The chemical problem at this site is how to grip a surface where arginines and lysines surround a few exposed hydrophobic side chains and stretches of open backbone. A binder has to cover the greasy parts and offer hydrogen bonds to that backbone, all while accommodating the positive charge.

The target is a GIY-YIG domain-containing protein from Alphaproteobacteria: MISHRDFLDPSHEAPARAGNTGSGGKKVAFFTYIVTNKPRGSLYCGQTDDINRRAWEHRNRVLKGYSHQYNCTALVWFETFESRENALARERQIKNWKRDWKIELIEAANPDWRDLADTLI

The starting design is a 71-residue minibinder: PSKEEKAEEIARELVEKYGVEVNLWPDASLRAYIFLVIVPHEDAKELIISENASLEEIREQMENHIKRVLQ

The predicted pose of the binder on its target:
């Protein structure tokens, strides 16, 4: 398990810092993010100003038919912005990408498809 | 129950009827409910439903969206 403590660990490297700026700060922040149900699975790109609540919602509010197991939806990528407009523009950009480009973006920073919500504490 | 809870109950009924996997949450900045249909090996299919839609409109929009996804 990679904990939020490990993510806050000074030795934790650039991908988390590039994607997770604003943790613990008092600045207003906006986020563009991608969730999935499994590695290279069903991708969704969204925008939020409360990444912790949104990650929880995706993890806990998936509704599934009786014939399928309940699955968590993992936060596998996010990017932080100082303005809502920039986060929204990034969201629209990513939503228009080919699926393979979204996968490439995720794997560049998160090759193991780890649930980054575990690092947000 | 709240409108969000009633919308969730509608979503549960449709999940059972069509055998789909969905996610539903409110988005305050959009003043909407976000309804996702999860599709194996494809991007999830988003529907944005105004928070002002009636429950009847919510059901109709969700069901039509599911049918379109399953085509």
């Amino acid at each position: 398990m990679i904990s939020h403590r490990d993510f806050l660990d000074p030795s934790h490297e650039a991908p988390a810092r590039a994607g997770n700026t604003g943790s613990g700060g008092k600045k207003v922040a906006f986020f563009t993010y991608i969730v999935t149900n499994k590695p290279r699975g069903s991708l969704y790109c969204g925008q939020t100003d409360d990444i912790n609540r949104r990650a929880w919602e995706h993890r806990n509010r998936v509704l599934k038919g009786y014939s399928h197991q309940y699955n968590c939806t993992a936060l596998v990528w996010f990017e932080t912005f100082e303005s809502r407009e920039n986060a929204l523009a990034r969201e629209r950009q990513i939503k228009n990408w080919k699926r393979d480009w979204k996968i490439e973006l995720i794997e560049a920073a998160n090759p193991d498809w780890r649930d980054l919500a575990d690092t947000l504490i | 129950p709240s409108k969000e809870e009633k919308a969730e109950e509608i979503a549960r009924e449709l999940v059972e009827k069509y055998g789909v996997e969905v996610n539903l949450w409110p988005d305050a900045s959009l003043r909407a409910y976000i309804f996702l249909v999860i599709v194996p090996h494809e991007d999830a299919k988003e529907l944005i439903i105004s928070e002002n839609a009636s429950l009847e409109e919510i059901r109709e929009q969700m069901e039509n969206h599911i049918k379109r996804v399953l085509q």

Every structure and binding outcome here comes from prediction, not measurement. Replacements are always in the binder, and each variant is built on and compared with the current lead, initially the starting design.

The first variant changes aspartate 43 to leucine and alanine 44 to serine, both in a loop. Asp43 forms salt bridges with target Arg99 and Lys102, while the Ala44 backbone hydrogen-bonds to target Ser42 and Leu43. Introducing the pair greatly decreases predicted affinity. No reliable binding pose emerges. Lost charge pairing is a plausible cause, though this variant cannot separate the replacements.

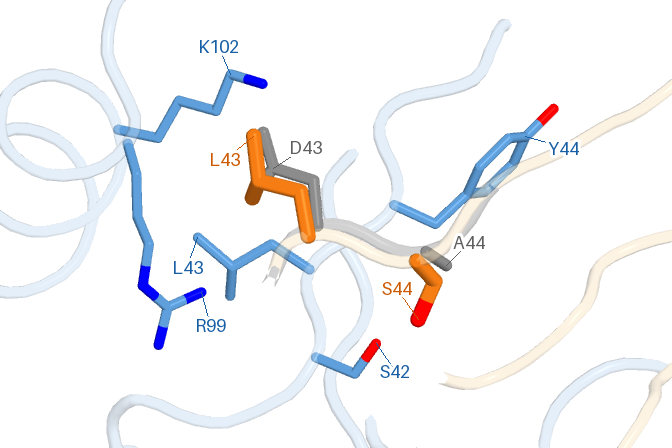
Aspartate 43 to leucine and alanine 44 to serine, overlaid on the lead's pose, with old side chains gray, new ones orange, and target Ser42, Leu43, Arg99 and Lys102 blue. Throughout, dashed lines are the polar contacts of just the one model drawn; some don't hold up in repeat predictions, and the text doesn't count them.

Changing aspartate 43 to leucine alone removes the same partner for target Arg99 and Lys102. Per the model, this probably lowers affinity sharply. The binder again cannot be placed with confidence, which suggests that losing the carboxylate is enough to unseat it.

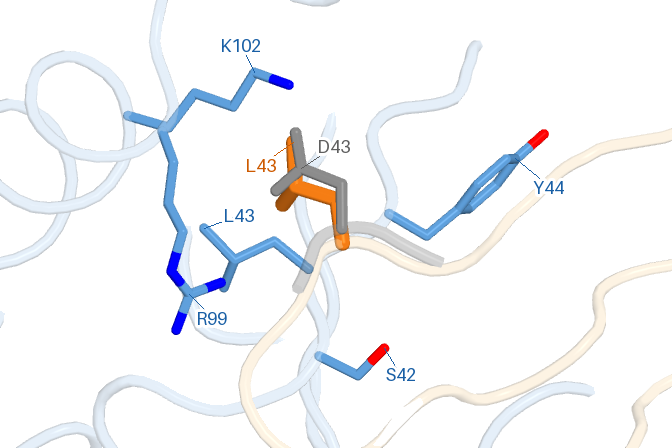
Aspartate 43 to leucine, overlaid on the lead's pose near target Arg99 and Lys102.

Next door, glutamate 42 to threonine alters a residue whose backbone hydrogen-bonds to target Ser42. This variant's predicted affinity decreases greatly, and its pose is uncertain. Threonine has the same backbone groups, so the cause may be lost negative charge near target Arg99, or a branched side chain that reshapes the loop.

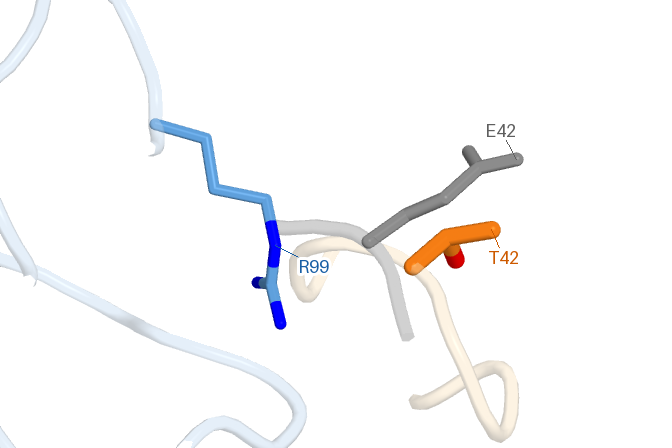
Glutamate 42 to threonine, overlaid on the lead's pose beside target Arg99.

Another variant combines glutamate 21 to valine with tryptophan 25 to glycine. Glu21, just before the first strand, rests against target Val62 and Lys64, and Trp25, within that strand, lies against target Tyr44, Arg54 and His58. With both introduced, computed affinity falls. There is no dependable pose. Glycine would vacate the ring's space and loosen the strand, but the valine may also contribute.

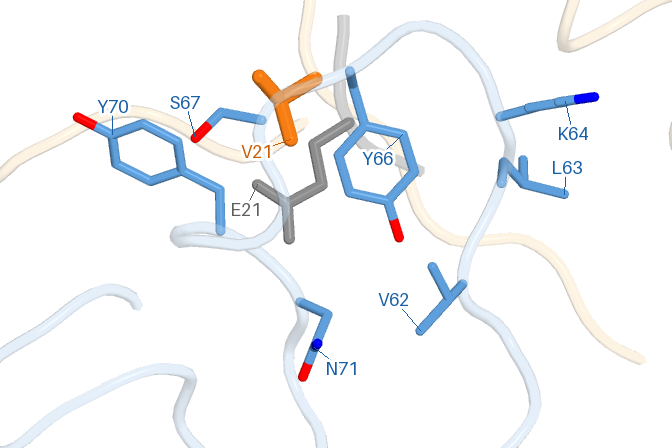
Glutamate 21 to valine, with target Val62, Leu63, Lys64 and Tyr66.

Glutamate 42 to tryptophan and aspartate 43 to glutamine together neutralize the acidic pair that meets target Ser42, Arg99 and Lys102. Introducing them decreases predicted affinity steeply. No trustworthy complex results, consistent with this loop needing negative charge, although the bulky indole could matter too.

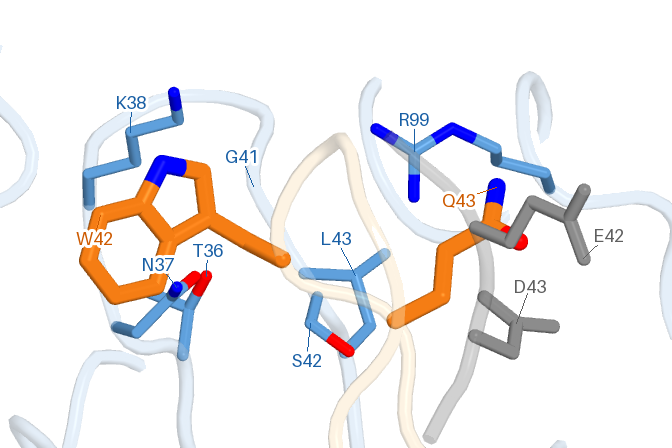
Glutamate 42 to tryptophan and aspartate 43 to glutamine, overlaid on the lead's pose near target Lys38, Ser42 and Arg99.

Leucine 36 to isoleucine comes with isoleucine 38 to arginine. Leu36, in the second strand, contacts target Tyr44, while Ile38, in the following loop, only grazes target Asn37 and Ser42. Per the model, the combination probably lowers affinity a great deal. The pose is unresolved. Arginine may be unwelcome against an already basic surface, or the altered branching at 36 may fit poorly.

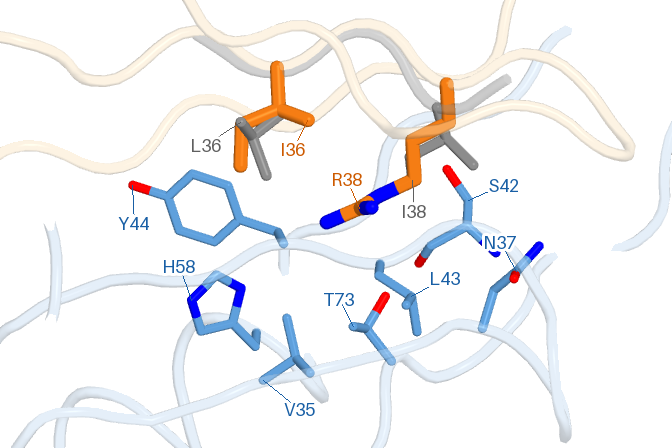
Leucine 36 to isoleucine and isoleucine 38 to arginine, overlaid on the lead's pose near target Asn37, Ser42 and Tyr44.

In the first helix, arginine 12 to leucine replaces a side chain that leans on target Leu63. The variant's computed affinity decreases greatly, and no clear pose remains. Leucine against leucine sounds reasonable, so the contact alone does not explain this. Arginine's reach or charge may matter.

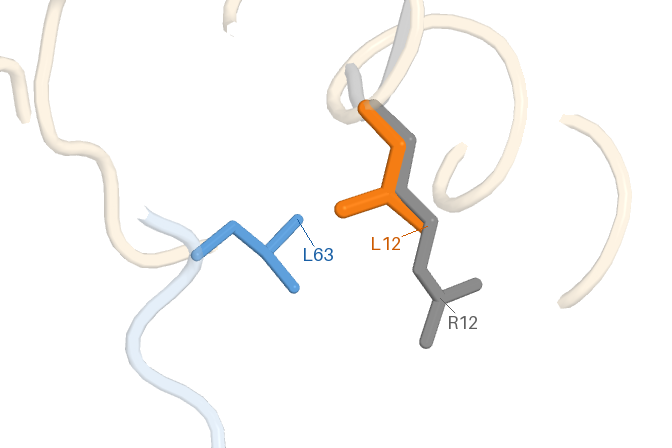
Arginine 12 to leucine, overlaid on the lead's pose beside target Leu63.

Leucine 24 to valine shortens a first-strand residue that just brushes target Arg61. With valine introduced, predicted affinity falls. The binder has no well-defined placement, and so marginal a contact offers little explanation. Packing within the binder may be affected.

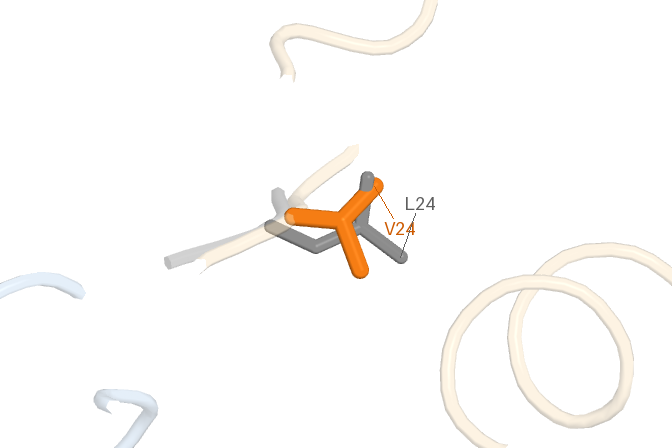
Leucine 24 to valine, overlaid on the lead's pose, with no target residue close enough to draw.

Isoleucine 38 to glutamine puts an amide where a hydrocarbon lightly touches target Asn37 and Ser42. Introducing it greatly decreases modelled affinity, leaving no reliable pose. Together with the arginine variant, this suggests that position 38 prefers a nonpolar side chain.

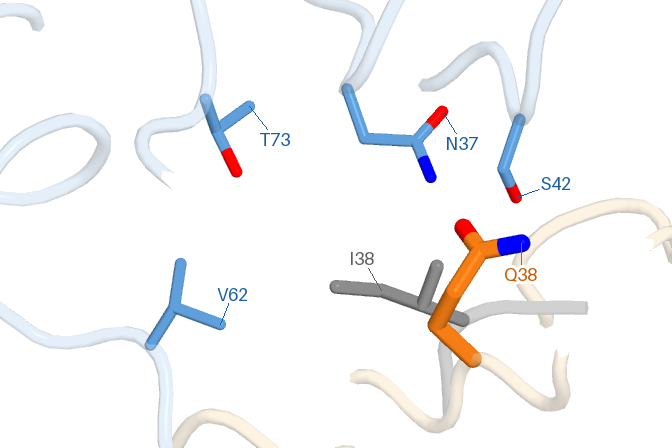
Isoleucine 38 to glutamine, overlaid on the lead's pose among target Asn37, Ser42, Val62 and Thr73.

Glutamate 42 to lysine reverses the charge of a residue whose backbone bonds to target Ser42. Per the model, this probably lowers affinity severely. The pose is again uncertain, but repulsion from nearby target Arg99 would fit the other results at this position.

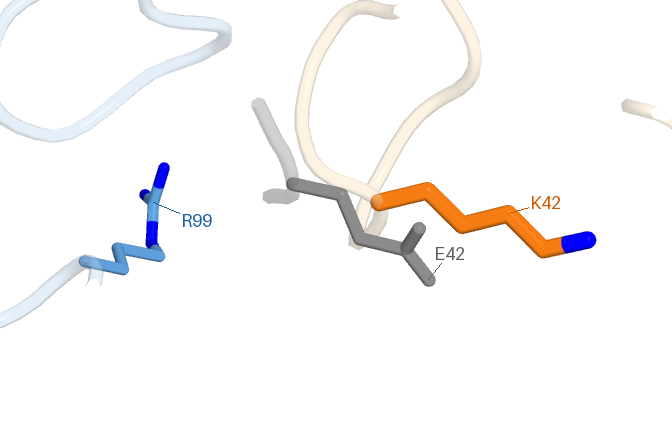
Glutamate 42 to lysine, overlaid on the lead's pose beside target Arg99.

Tryptophan 25 to phenylalanine shrinks the ring that meets target Tyr44, Arg54 and His58. This variant's predicted affinity decreases greatly, with no convincing pose. In this sequence background, the smaller ring may be insufficient to hold the strand in place.

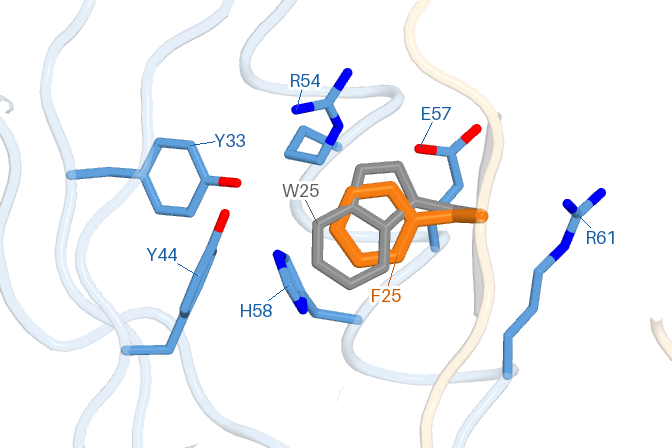
Tryptophan 25 to phenylalanine, overlaid on the lead's pose near target Tyr44, Arg54 and His58.

The next variant pairs glutamate 21 to proline with tryptophan 25 to phenylalanine, altering both that ring and the residue lying against target Val62 and Lys64. With both introduced, predicted affinity rises greatly, and this becomes the current lead. Pro21 rests on target Lys64, and Phe25 keeps the tryptophan's partners. The backbones of binder Glu16, Lys17 and Gly19 gain hydrogen bonds to target Tyr66. Meanwhile, binder Val15 leaves target Lys64, and binder Asp27 loses its salt bridge to target Arg54.

Since phenylalanine alone does poorly, proline makes the difference. It probably restricts the loop to a shape that presents its backbone to the target. Whether proline would do as well alongside tryptophan is untested.

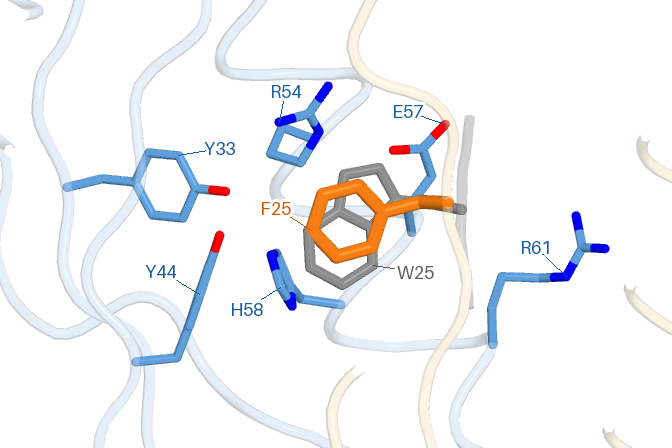
Tryptophan 25 to phenylalanine in the paired variant, with target Tyr44, Arg54 and His58.

On this lead, alanine 11 to glycine is combined with isoleucine 38 to valine. Ala11, in the first helix, skims target Leu63, and Ile38 now sits against target Asn37 and Val62. Introducing the pair decreases computed affinity. Gly11 still skims its partner, but Val38 meets target Asn71 and Cys72 instead. Binder Glu8 and Leu24 gain contact with target Leu63 and the binder's Asp27 salt bridge returns, yet the backbone bonds to target Tyr66 disappear. That loss may outweigh the gains, and either replacement could be responsible.

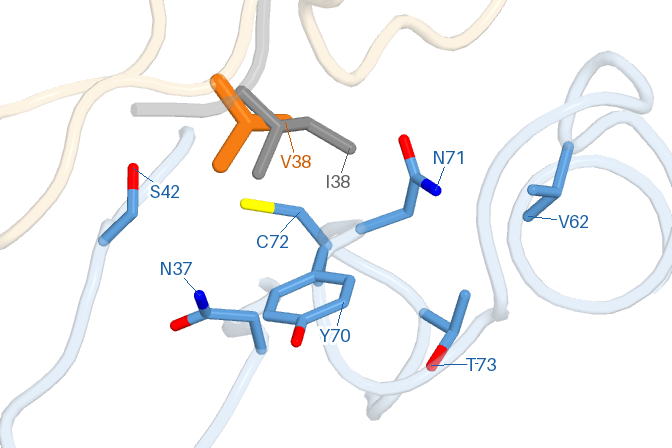
Isoleucine 38 to valine, with target Asn37, Val62, Asn71 and Cys72.

Valine 22 to tryptophan and valine 39 to leucine both add bulk. Val22, in the first strand, touches target Leu63 and pairs with its backbone, while the loop backbone at Val39 bonds to target Ser42. Per the model, these replacements probably lower affinity sharply. Leu39 keeps its bond, but the binder shifts and Trp22 merely grazes target Asn71. Binder Arg12 loses target Leu63, and binder Lys17 and Gly19 lose target Tyr66. The indole may be too large for the backbone pairing, though it is not tested alone.

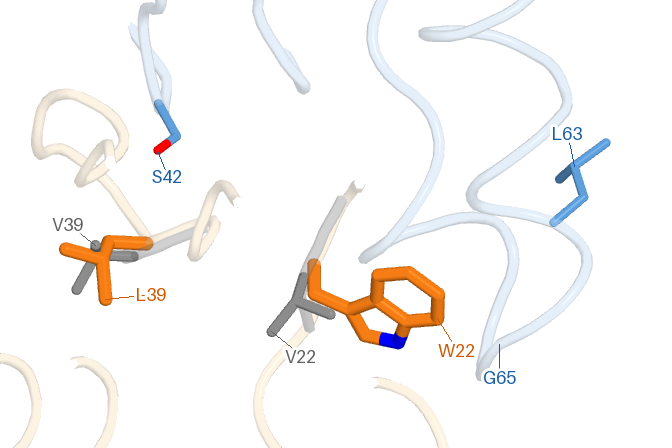
Valine 22 to tryptophan and valine 39 to leucine, with target Ser42, Leu63 and Gly65.

Glutamate 42 to aspartate is tried with alanine 44 to leucine. Both old residues bond through their backbones to target Ser42, and Ala44 also pairs with target Leu43. The variant's predicted affinity decreases greatly, and it cannot be placed reliably. Leucine might crowd the closely approaching backbones, but this pair alone cannot establish that.

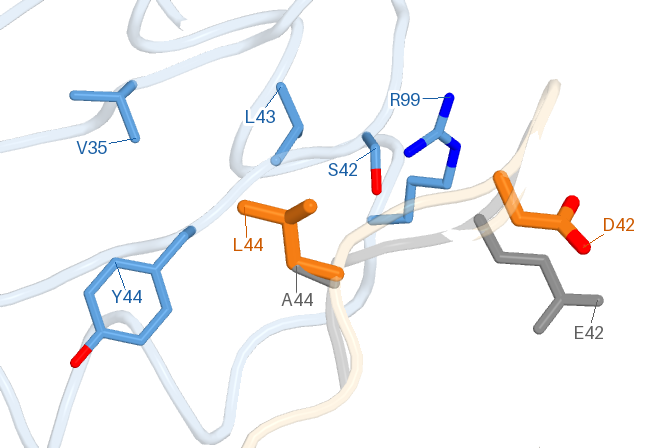
Glutamate 42 to aspartate and alanine 44 to leucine, overlaid on the lead's pose near target Ser42, Leu43, Tyr44 and Arg99.

Proline 40 to methionine changes a loop residue with no consistent target contact. With methionine introduced, modelled affinity falls steeply, and the pose becomes uncertain. Direct contacts do not explain this. Proline probably shapes the loop so that its neighbors can reach target Ser42 and Leu43.

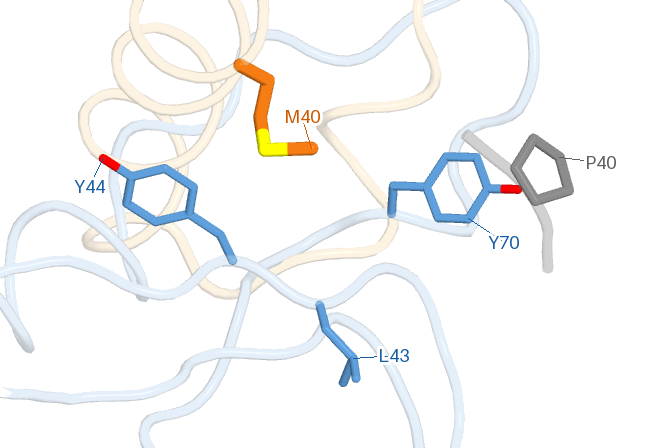
Proline 40 to methionine, overlaid on the lead's pose near target Leu43, Tyr44 and Tyr70.

Back in the first helix, glutamate 8 to tyrosine replaces a residue that forms a salt bridge with target Arg61. Introducing tyrosine greatly increases predicted affinity, and it joins Pro21 and Phe25 in the current lead. Tyr8 hydrogen-bonds to the backbone of target Arg61 and lies against both that arginine and target Leu63. Binder Asn23 trades its hydrogen bond to target His58 for one to the backbone of target Glu57, and also contacts target Arg61. An exposed salt bridge competes with water, so a ring that covers nonpolar surface while adding a hydrogen bond plausibly offers more.

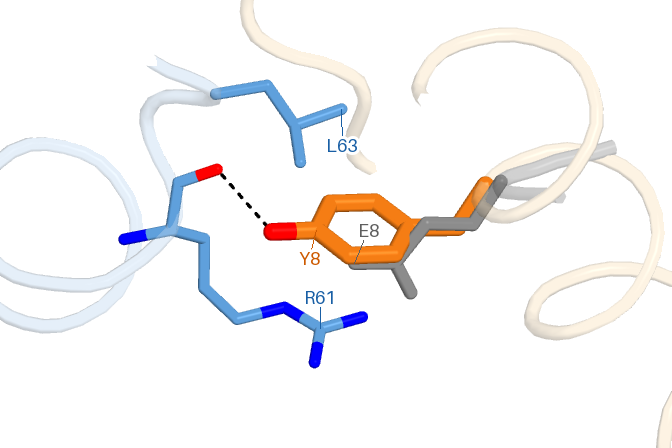
Glutamate 8 to tyrosine, with target Arg61 and Leu63.

Glutamate 42 to aspartate now comes alone, shortening the acid whose backbone bonds to target Ser42. Per the model, it probably does not alter affinity appreciably, and the current lead keeps glutamate. The backbone bond persists, and binder Asp43 gains contact with target Leu43. Charge seems to matter more than length here, which points toward the leucine at 44 in the earlier pair, although the backgrounds differ.

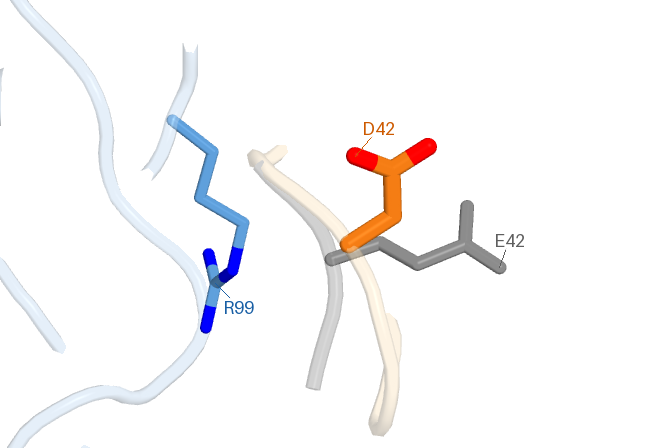
Glutamate 42 to aspartate, beside target Arg99.

Serine 29 to alanine and aspartate 43 to proline affect separate loops. Ser29 touches target Arg84, and Asp43 pairs with target Arg99 and Lys102. This variant's computed affinity decreases greatly, with no dependable pose. Proline removes the charge and constrains the backbone, which fits the earlier losses at 43, though a contribution from alanine cannot be excluded.

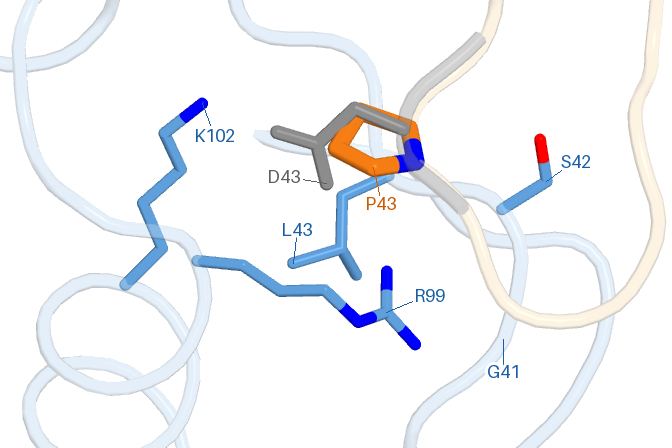
Aspartate 43 to proline, overlaid on the lead's pose near target Ser42, Arg99 and Lys102.

The best design overall carries glutamate 8 to tyrosine, glutamate 21 to proline and tryptophan 25 to phenylalanine. Its interface is confidently modelled, and it is predicted to bind far better than the start.

Its sequence is: PSKEEKAYEIARELVEKYGVPVNLFPDASLRAYIFLVIVPHEDAKELIISENASLEEIREQMENHIKRVLQ

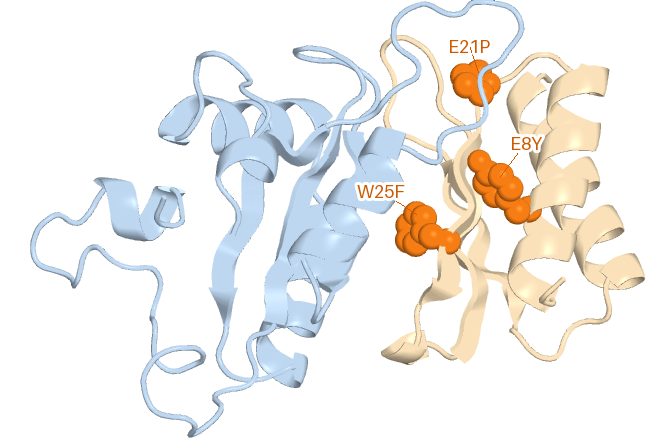
The whole final complex, with the target pale blue, the binder pale orange and the side chains that differ from the start as orange spheres.

The predictions favor a binder that holds two stretches of target backbone. Along target Arg61 to Tyr66, they favor tyrosine at binder position 8, arginine at 12, proline at 21 and a compact valine at 22, combining cover for target Leu63 with backbone hydrogen bonds. Around target Ser42 and Leu43, they favor a binder loop with nonpolar Ile38, Pro40, either acid at 42, a small residue at 44, and Asp43 facing target Arg99 and Lys102. Between these regions, binder Phe25 and Leu36 cover target Tyr44, with phenylalanine favored only in the company of binder Pro21.

The replacements to avoid, by these predictions, are those that remove the negative charge at binder position 42 or 43, put a polar residue at 38, or, less certainly, add bulk at 22 or 44. Binder Leu24 and Pro40 also deserve caution, since residues with little target contact may still support the shape that the interface needs.